Designing a minibinder against the flagellar export chaperone FliS

The target, FliS from Anaeromicrobium: MIDNEYYINKISTSNEAGLIAVMYELLIRHMGNCISKIENKEIDYVHVQKCKDILNEFFLITKGNNEISNNIRGLLLYVNKLIDKGYHLKDVNQYKESIKIIHPLYEAWDQLSKCESNDVNRYNGYGMDKMYTHNNFNGKG

The starting binder, 78 residues long: MEEIRRKLQEAFDELQEAVRKGGSAEELRKVYRQLKDVKRELIEEVRESGEVSKEAKELMNQIVQLEAMADIYVRRRQ

Predicted structure:
Amino acid sequence: MIDNEYYINKISTSNEAGLIAVMYELLIRHMGNCISKIENKEIDYVHVQKCKDILNEFFLITKGNNEISNNIRGLLLYVNKLIDKGYHLKDVNQYKESIKIIHPLYEAWDQLSKCESNDVNRYNGYGMDKMYTHNNFNGKG
Amino acid sequence: MEEIRRKLQEAFDELQEAVRKGGSAEELRKVYRQLKDVKRELIEEVRESGEVSKEAKELMNQIVQLEAMADIYVRRRQ
Repeated sequence: MIDNEYYINKISTSNEAGLIAVMYELLIRHMGNCISKIENKEIDYVHVQKCKDILNEFFLITKGNNEISNNIRGLLLYVNKLIDKGYHLKDVNQYKESIKIIHPLYEAWDQLSKCESNDVNRYNGYGMDKMYTHNNFNGKG
Repeated sequence: MEEIRRKLQEAFDELQEAVRKGGSAEELRKVYRQLKDVKRELIEEVRESGEVSKEAKELMNQIVQLEAMADIYVRRRQ
């Protein structure tokens, strides 16, 4: 189980697309913990609610006023329904289906986050603005 | 980004039509592939620019969720 330190490091080093990927990764981890609770015959007091909280965040982020945005909220509602059913019936297959749906979303956002230059995150601490080419004197040019 | 948005709208319209008329798994797979292609194009464009704009995030959110919906419909129609 990877929890606090792994995610803290990812959050502190991520751009916005990467933060969305982290949210999906956390969702998957909580779904996996829901499965683990069922398999161990334990009561889940936390993980199902964390799943629903993350899904609600994605629902709110999908606030556009176009036809596509209104339609895709249906996917998030469907996943929420799977989570509820898995919890109520203690059915790991509902959570496994949820992970199957969510995992490609995680992968896509993770891939997108890696397309942005990491150098952008380092500019503020590097002082590159003062290192402009003023002292270029190569003499050949 | 305008071409990507246009292609996304086309894929969405085809998905809506296929679902409404009870289209075959093959018709839904076509839409699924279209969405995968649009996703690839968006990633390529962002990779070239090096910047994930607000518009790119909005499009990715729409593309991946519609792709997931199409996949669900394909699996149900098989």

The site is a mostly helical surface of the target, where nonpolar residues such as Ile68, Ile72, Leu75, Leu105, Trp109 and Leu112 are bordered by charged ones such as Glu16, Glu67 and Glu97. The binder lays its third helix across this surface, with further contacts from its first two helices and a loop. All structures here are computed, as is every verdict on whether binding rises, falls or holds.

Each round makes two mutations in the binder and compares the result with the reference, the best design so far. Because mutations come in pairs, an outcome belongs to the pair.

Round 1. Phe12, in the binder's first helix, rests on target Glu67, Ile68 and Asn71, while Gln65, in the third, lies against target Ile72, Leu75 and Leu76. What follows from changing Phe12 to His and Gln65 to Lys? Prediction: binding is far weaker, and no reliable pose emerges. One possible reason is the cost of placing a lysine's charge among nonpolar side chains.

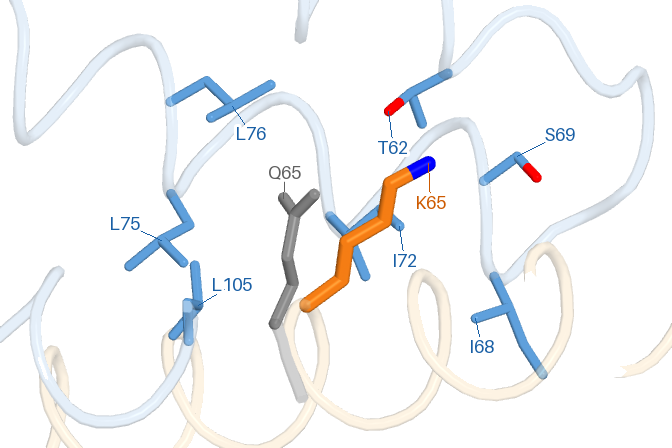
Gln65 to Lys, overlaid on the reference pose near target Ile72, Leu75 and Leu76, with the old side chain gray, the new one orange and target residues blue. In every panel, a dashed line is a polar contact in that particular model; the text follows the consensus of the predictions, so the two can differ.

Round 2. In the third helix, Ala68 touches target Leu75, and Met69 touches target Asn71 and Leu75. How does the binder fare with Ala68 to Gly and Met69 to Phe? Prediction: the pair greatly diminishes binding, leaving the placement uncertain. Glycine tends to destabilize helices, and a rigid ring may fit poorly where methionine can bend.

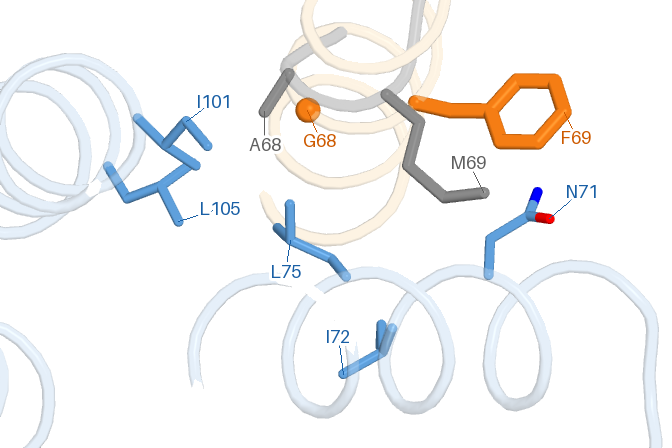
Ala68 to Gly and Met69 to Phe, with target Asn71, Ile72 and Leu75.

Round 3. Phe12 covers target Glu67, Ile68 and Asn71. Lys57, in the third helix, forms a salt bridge with target Glu16 and leans on Trp109. What do Phe12 to Met and Lys57 to Arg do? Prediction: binding is weaker. Arg57 keeps both partners, but Met12 reaches only Ile68, and binder Gln16 loses its hydrogen bond to target Asn71. This loosening of the first helix may contribute.

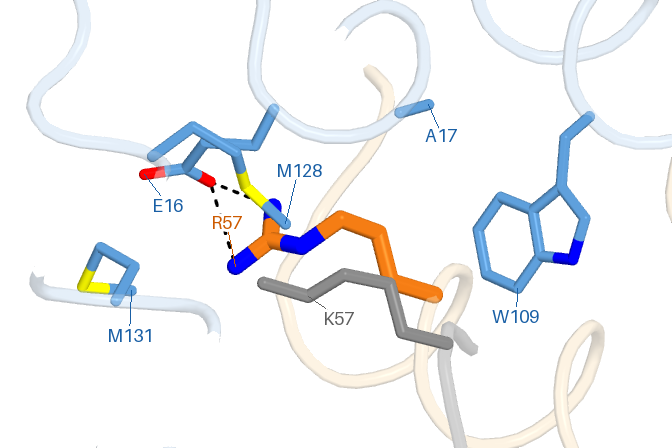
Lys57 to Arg, beside target Glu16 and Trp109.

Round 4. In the second helix, Ile43 meets target Gln111 and Arg47 meets target Cys115. What if they nearly trade characters, Ile43 to Arg and Arg47 to Leu? Prediction: binding weakens sharply, with no dependable model of the complex. The arrangement of nonpolar and charged groups on this helix may matter more than its composition.

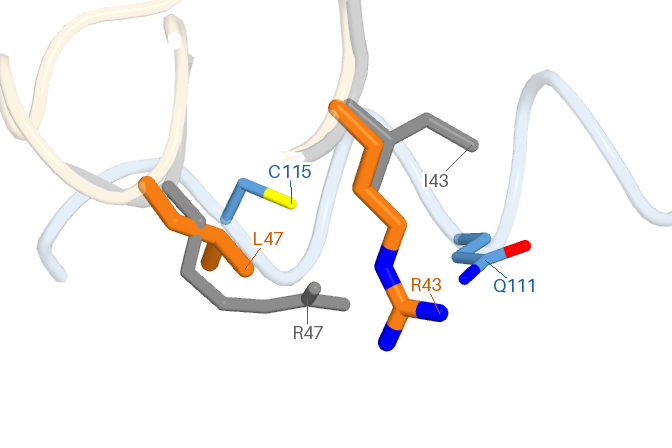
Ile43 to Arg and Arg47 to Leu, overlaid on the reference pose by target Gln111 and Cys115.

Round 5. Met60, in the third helix, sits on target Trp109 and Leu112, while Arg76, near that helix's end, only grazes target Tyr78. What comes of Met60 to Phe and Arg76 to Gln? Prediction: binding is stronger, and this design becomes the reference, carrying both mutations forward. Phe60 keeps methionine's partners and adds target Ala108, although binder Ala68 eases away from target Leu75. Gln76 remains marginal, so the likelier explanation is a broad ring covering more of a nonpolar patch.

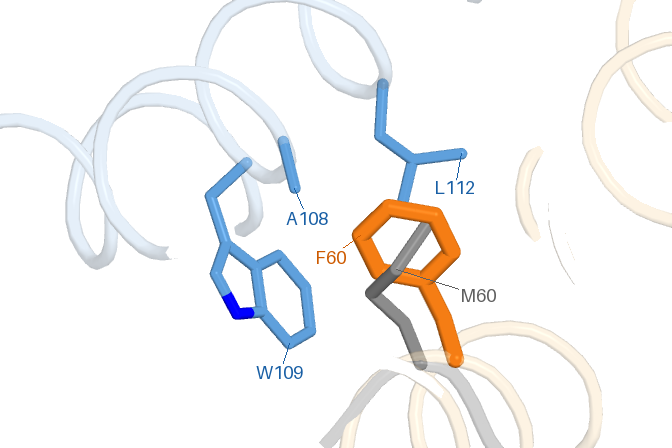
Met60 to Phe, against target Ala108, Trp109 and Leu112.

Round 6. Arg47 touches target Cys115, and Asn61, in the third helix, now touches target Trp109. Where do Arg47 to Glu and Asn61 to Phe lead? Prediction: binding is much weaker. Glu47 still meets Cys115, and Phe61 adds target Thr62 and Ile72, but binder Ile43 leaves target Gln111 and binder Lys57 leaves Trp109. The ring may displace its neighbors, or the reversed charge may be unwelcome near target Glu116.

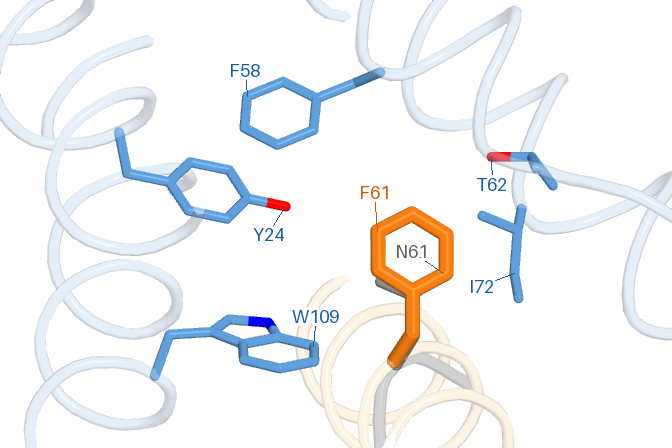
Asn61 to Phe, among target Thr62, Ile72 and Trp109.

Round 7. In the first helix, Gln9 just brushes target Ile68, and Phe12 spans target Glu67, Ile68 and Asn71. What is the effect of Gln9 to Met and Phe12 to Asn? Prediction: binding is about the same, so the reference stays. Met9 finds no lasting partner, while Asn12 keeps Ile68 and hydrogen-bonds to Glu67. At this partly polar edge, the new bond may make up for lost surface.

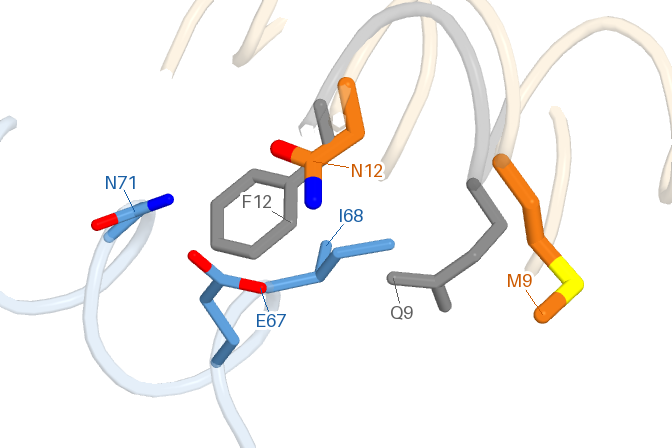
Gln9 to Met and Phe12 to Asn, near target Glu67, Ile68 and Asn71.

Round 8. Phe12 has its usual partners, and Ala68 lies only lightly against target Leu75 and Leu105. How about Phe12 to Met with Ala68 to Val? Prediction: the mutations severely diminish binding, and the pose cannot be trusted. Met12 was compatible with a defined pose in round 3, which casts some suspicion on valine, a branched residue that may crowd a spot suited to alanine.

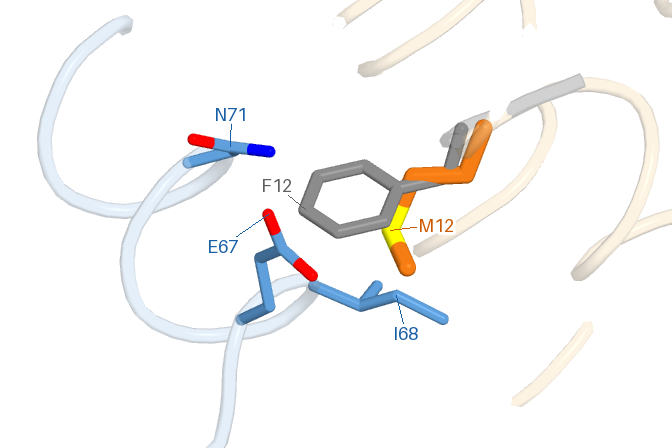
Phe12 to Met, by target Glu67, Ile68 and Asn71.

Round 9. Arg47 lies on target Cys115, and Gly50, in the loop after the second helix, makes a backbone-to-backbone hydrogen bond with target Ser117. What happens with Arg47 to Ile and Gly50 to Thr? Prediction: binding is far weaker. Ile47 retains Cys115, but Thr50 has no stable contact, and binder Ile43 slips off target Gln111. Glycine can adopt backbone angles that other residues resist, and the bond to Ser117 may depend on them.

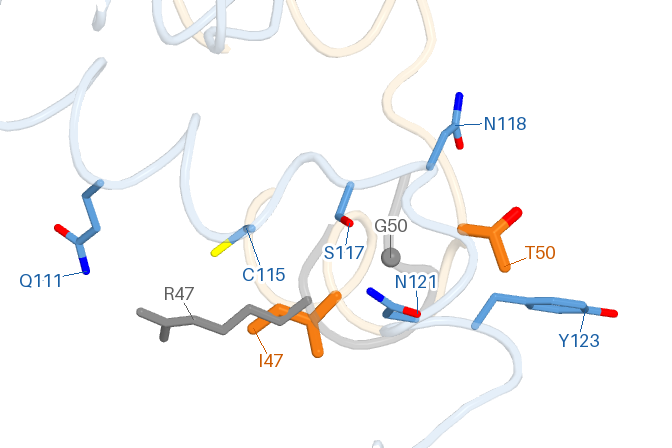
Arg47 to Ile and Gly50 to Thr, near target Cys115 and Ser117.

Round 10. Phe12 and the third helix's Gln62 both touch target Ile68, with Phe12 also reaching Glu67 and Asn71. What results from Phe12 to Val and Gln62 to Asp? Prediction: the pair weakens binding. Both new residues touch Ile68, but Val12 reaches nothing else, and binder Met69 loses target Asn71. Lost packing could be responsible, as could an acid placed beside a nonpolar residue and near target Glu67.

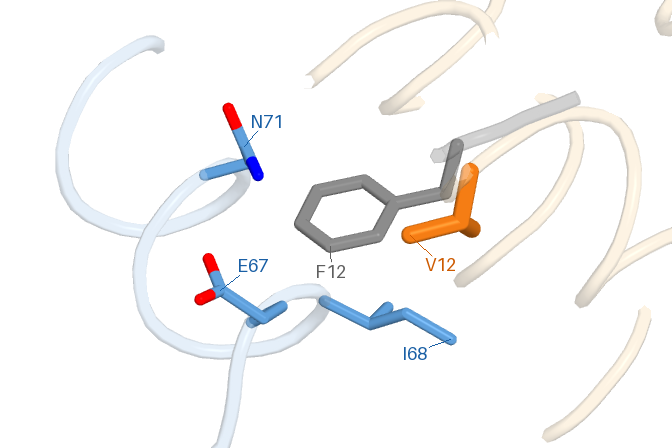
Phe12 to Val, facing target Glu67, Ile68 and Asn71.

Round 11. Phe12 sits at the target's Glu67 edge, while Val64, midway along the third helix, presses on target Leu105 and Ala108. What do Phe12 to Tyr and Val64 to Ser bring? Prediction: binding drops steeply, and the binder has no clear placement. Each mutation introduces a hydroxyl, and serine's probably replaces a snug nonpolar contact without finding a hydrogen-bond partner.

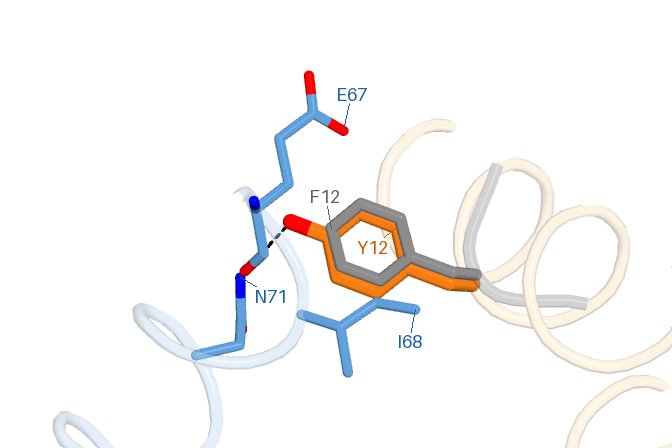
Phe12 to Tyr, alongside target Glu67, Ile68 and Asn71.

Round 12. Gly50 bonds to the backbone of target Ser117, and Val64 meets target Leu105 and Ala108. How do Gly50 to Ser and Val64 to Thr compare? Prediction: binding is much weaker, again without a convincing pose. Threonine has nearly valine's shape, so its polarity may be the trouble, though the loss of the loop's glycine could equally explain the result.

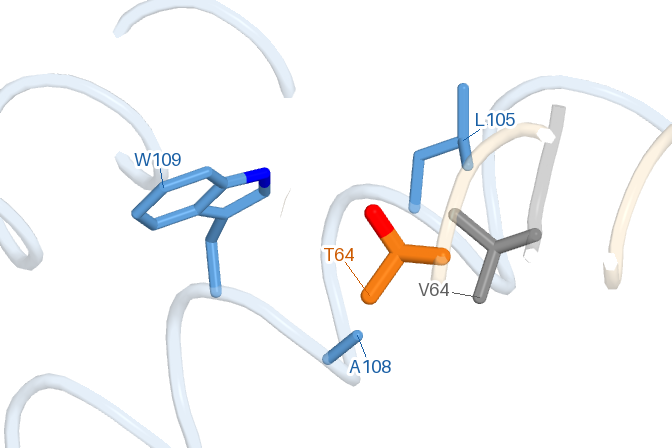
Val64 to Thr, with target Leu105, Ala108 and Trp109.

Round 13. Phe12 and Gln62 share target Ile68 as a partner. What changes with Phe12 to Tyr and Gln62 to Leu? Prediction: the pair greatly weakens binding, and no pose is well supported. Leucine would seem to suit an isoleucine neighbor, and the known contacts do not explain the loss. Tyr12 also appeared in round 11, making it a suspect, but it is not tested alone.

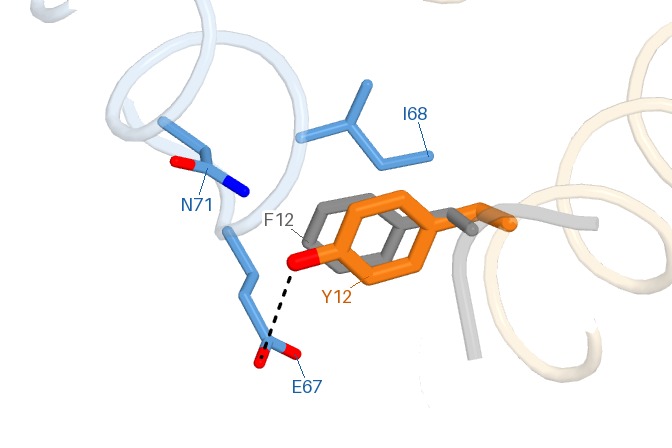
Phe12 to Tyr, next to target Glu67, Ile68 and Asn71.

Round 14. Arg47 contacts target Cys115, and Leu66, in the third helix, contacts target Ile72. What is the result of Arg47 to Val and Leu66 to Phe? Prediction: binding is far weaker, and the complex is left unresolved. The ring may be too bulky here, or valine may unsettle the second helix. Every pair that removes Arg47 has fared badly in the models.

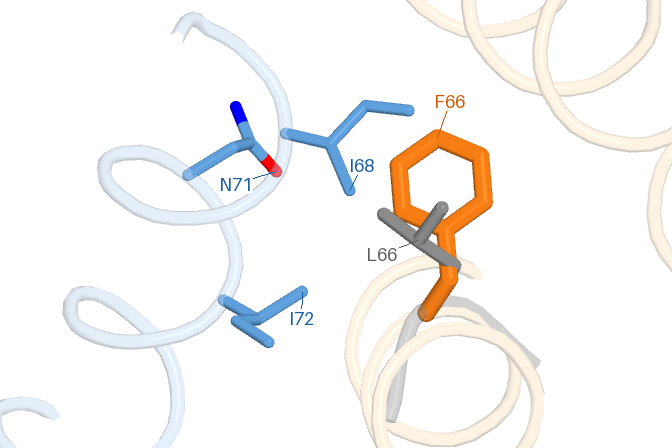
Leu66 to Phe, overlaid on the reference pose near target Ile68, Asn71 and Ile72.

Round 15. Val52, in the loop, touches target Leu112 and Glu116, and Gln65 touches target Ile72 and Leu75. What do Val52 to Ile and Gln65 to Asn yield? Prediction: the pair boosts binding, and both mutations enter the new reference. Ile52 keeps valine's partners and gains a backbone hydrogen bond to Glu116. Asn65 holds the same contacts as glutamine, while binder Leu66 shifts from target Ile72 to Ile68. The longer isoleucine may seat the loop better, though the shorter amide could also help.

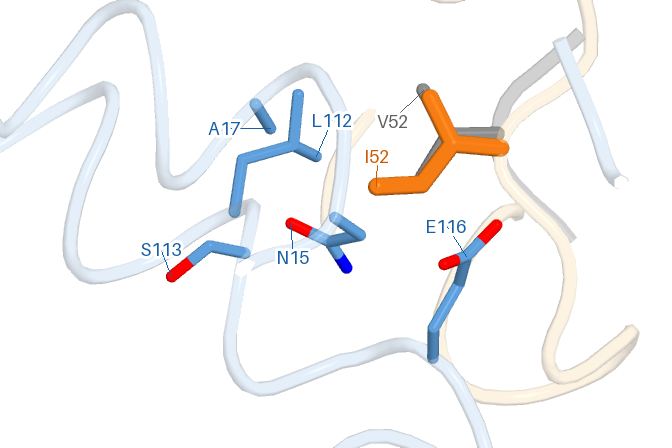
Val52 to Ile, near target Leu112 and Glu116.

Round 16. Ile52 rests on target Leu112 and Glu116, with a backbone hydrogen bond to the latter, and Asn65 rests on target Ile72 and Leu75. What about Ile52 to Tyr and Asn65 to Trp? Prediction: binding is essentially unchanged, and the reference stands. Tyr52 hydrogen-bonds to target Asp119 and the Cys115 backbone. Trp65 hydrogen-bonds to target Tyr24 and extends to Leu76 and Leu105. However, binder Ile43 and Val46 lose their hold on target Gln111, Leu112 and Cys115, which may cancel the gains.

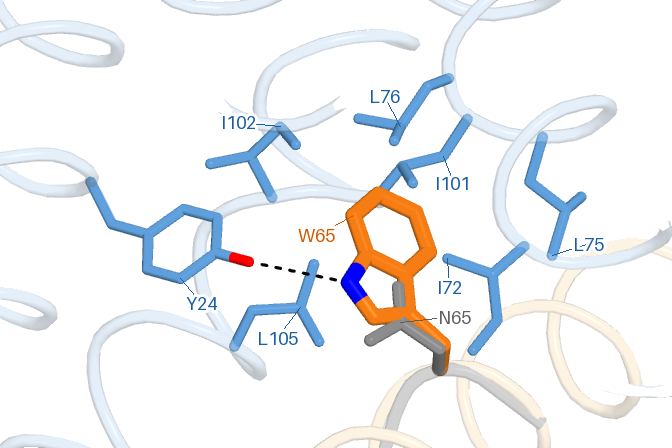
Asn65 to Trp, among target Tyr24, Ile72, Leu75, Leu76 and Leu105.

Round 17. Lys57 pairs with target Glu16 and leans on Trp109, while Phe60 covers target Ala108, Trp109 and Leu112. What follows from Lys57 to Ile and Phe60 to Arg? Prediction: binding is greatly diminished, and the binder adopts a different pose. Ile57 has no consistent partner, and Arg60 hydrogen-bonds to target Asn71 instead. Removing the salt bridge while putting a charge on the nonpolar patch probably undoes the original docking.

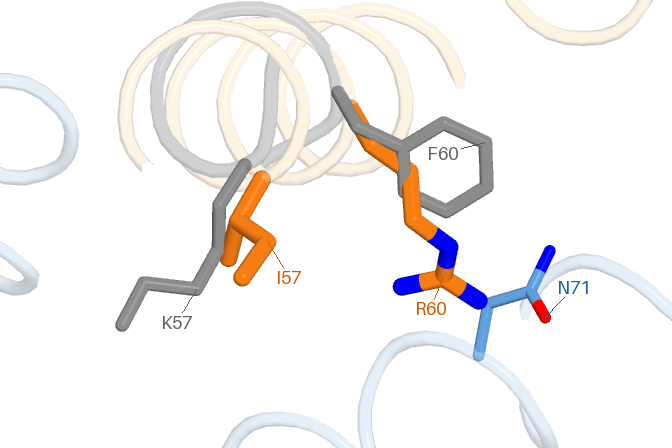
Lys57 to Ile and Phe60 to Arg, with the old binder overlaid on the new pose and target Asn71 drawn.

Round 18. Phe60 lies on target Ala108, Trp109 and Leu112, one turn from Val64 on target Leu105 and Ala108. What if the ring moves along the helix, through Phe60 to Leu and Val64 to Phe? Prediction: binding is far weaker, with no credible pose. Both positions stay nonpolar, so shape is the likely issue: position 64 may lack room for a ring.

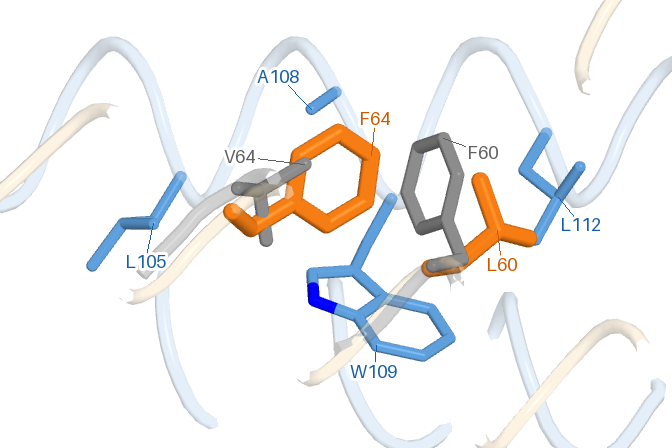
Phe60 to Leu and Val64 to Phe, overlaid on the reference pose by target Leu105, Ala108, Trp109 and Leu112.

Round 19. Phe12 touches target Glu67, Ile68 and Asn71, and the binder's Ile72, late in the third helix, touches target Tyr78 and Ile101. How do Phe12 to Val and Ile72 to Val fare? Prediction: binding holds about level, and neither mutation is kept. Val72 retains both partners, while Val12 meets only Ile68. Since Val12 is tolerated here, Asp62 becomes the likelier cause of the decline in round 10, although the reference has changed since then.

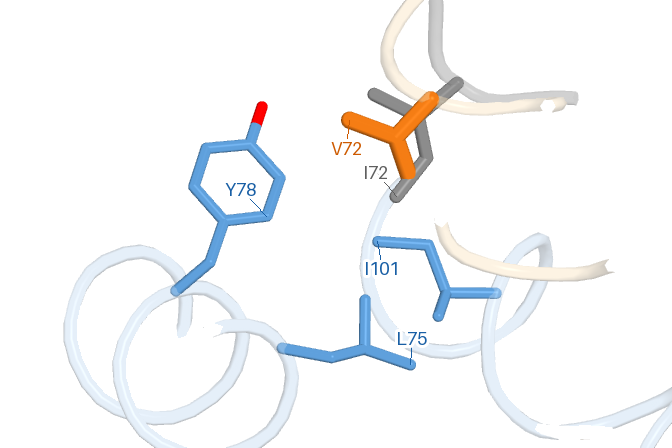
Binder Ile72 to Val, with target Leu75, Tyr78 and Ile101.

The best design is the reference from round 15, which carries Val52 to Ile, Met60 to Phe, Gln65 to Asn and Arg76 to Gln. Its interface is modelled with confidence, and its predicted binding is stronger than the starting binder's.

Its sequence: MEEIRRKLQEAFDELQEAVRKGGSAEELRKVYRQLKDVKRELIEEVRESGEISKEAKELFNQIVNLEAMADIYVRQRQ

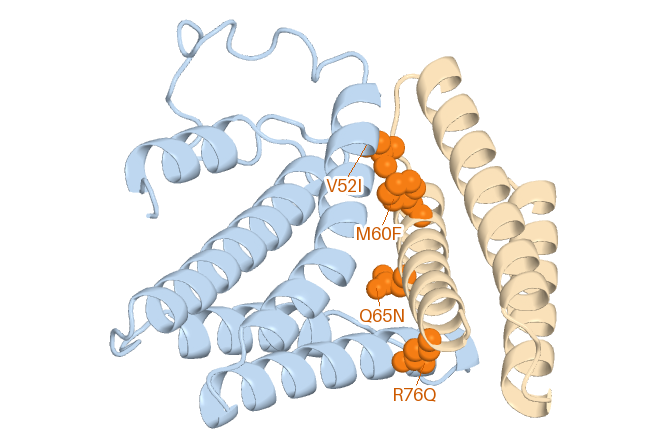
The final complex, with the target pale blue, the binder pale orange and the side chains that differ from the start as orange spheres.

What does this target want from a binder? The predictions favor a third helix with well-fitted nonpolar side chains: phenylalanine at 60 over target Ala108, Trp109 and Leu112, a compact valine at 64 on target Leu105 and Ala108, and isoleucine or valine at 72 against target Tyr78 and Ile101. Positive charges flank these, with binder Lys57 pairing with target Glu16 and binder Arg75 with target Glu97. Position 65 accommodates uncharged side chains from asparagine to tryptophan.

Around target residues 111 to 117, the predictions favor keeping the binder's Ile43, Val46, Arg47 and Gly50, with isoleucine at 52. Binder position 12 is more forgiving, accepting asparagine or valine in some pairs, though neither design containing tyrosine there does well.

The models argue against a charge at binder positions 60, 62 or 65, a hydroxyl or ring at 64, rings at 61, 66 or 69, and replacing Gly50 or Ala68, although each warning rests on paired mutations. Extra contacts from larger side chains need not improve predicted binding when they come at the expense of existing ones.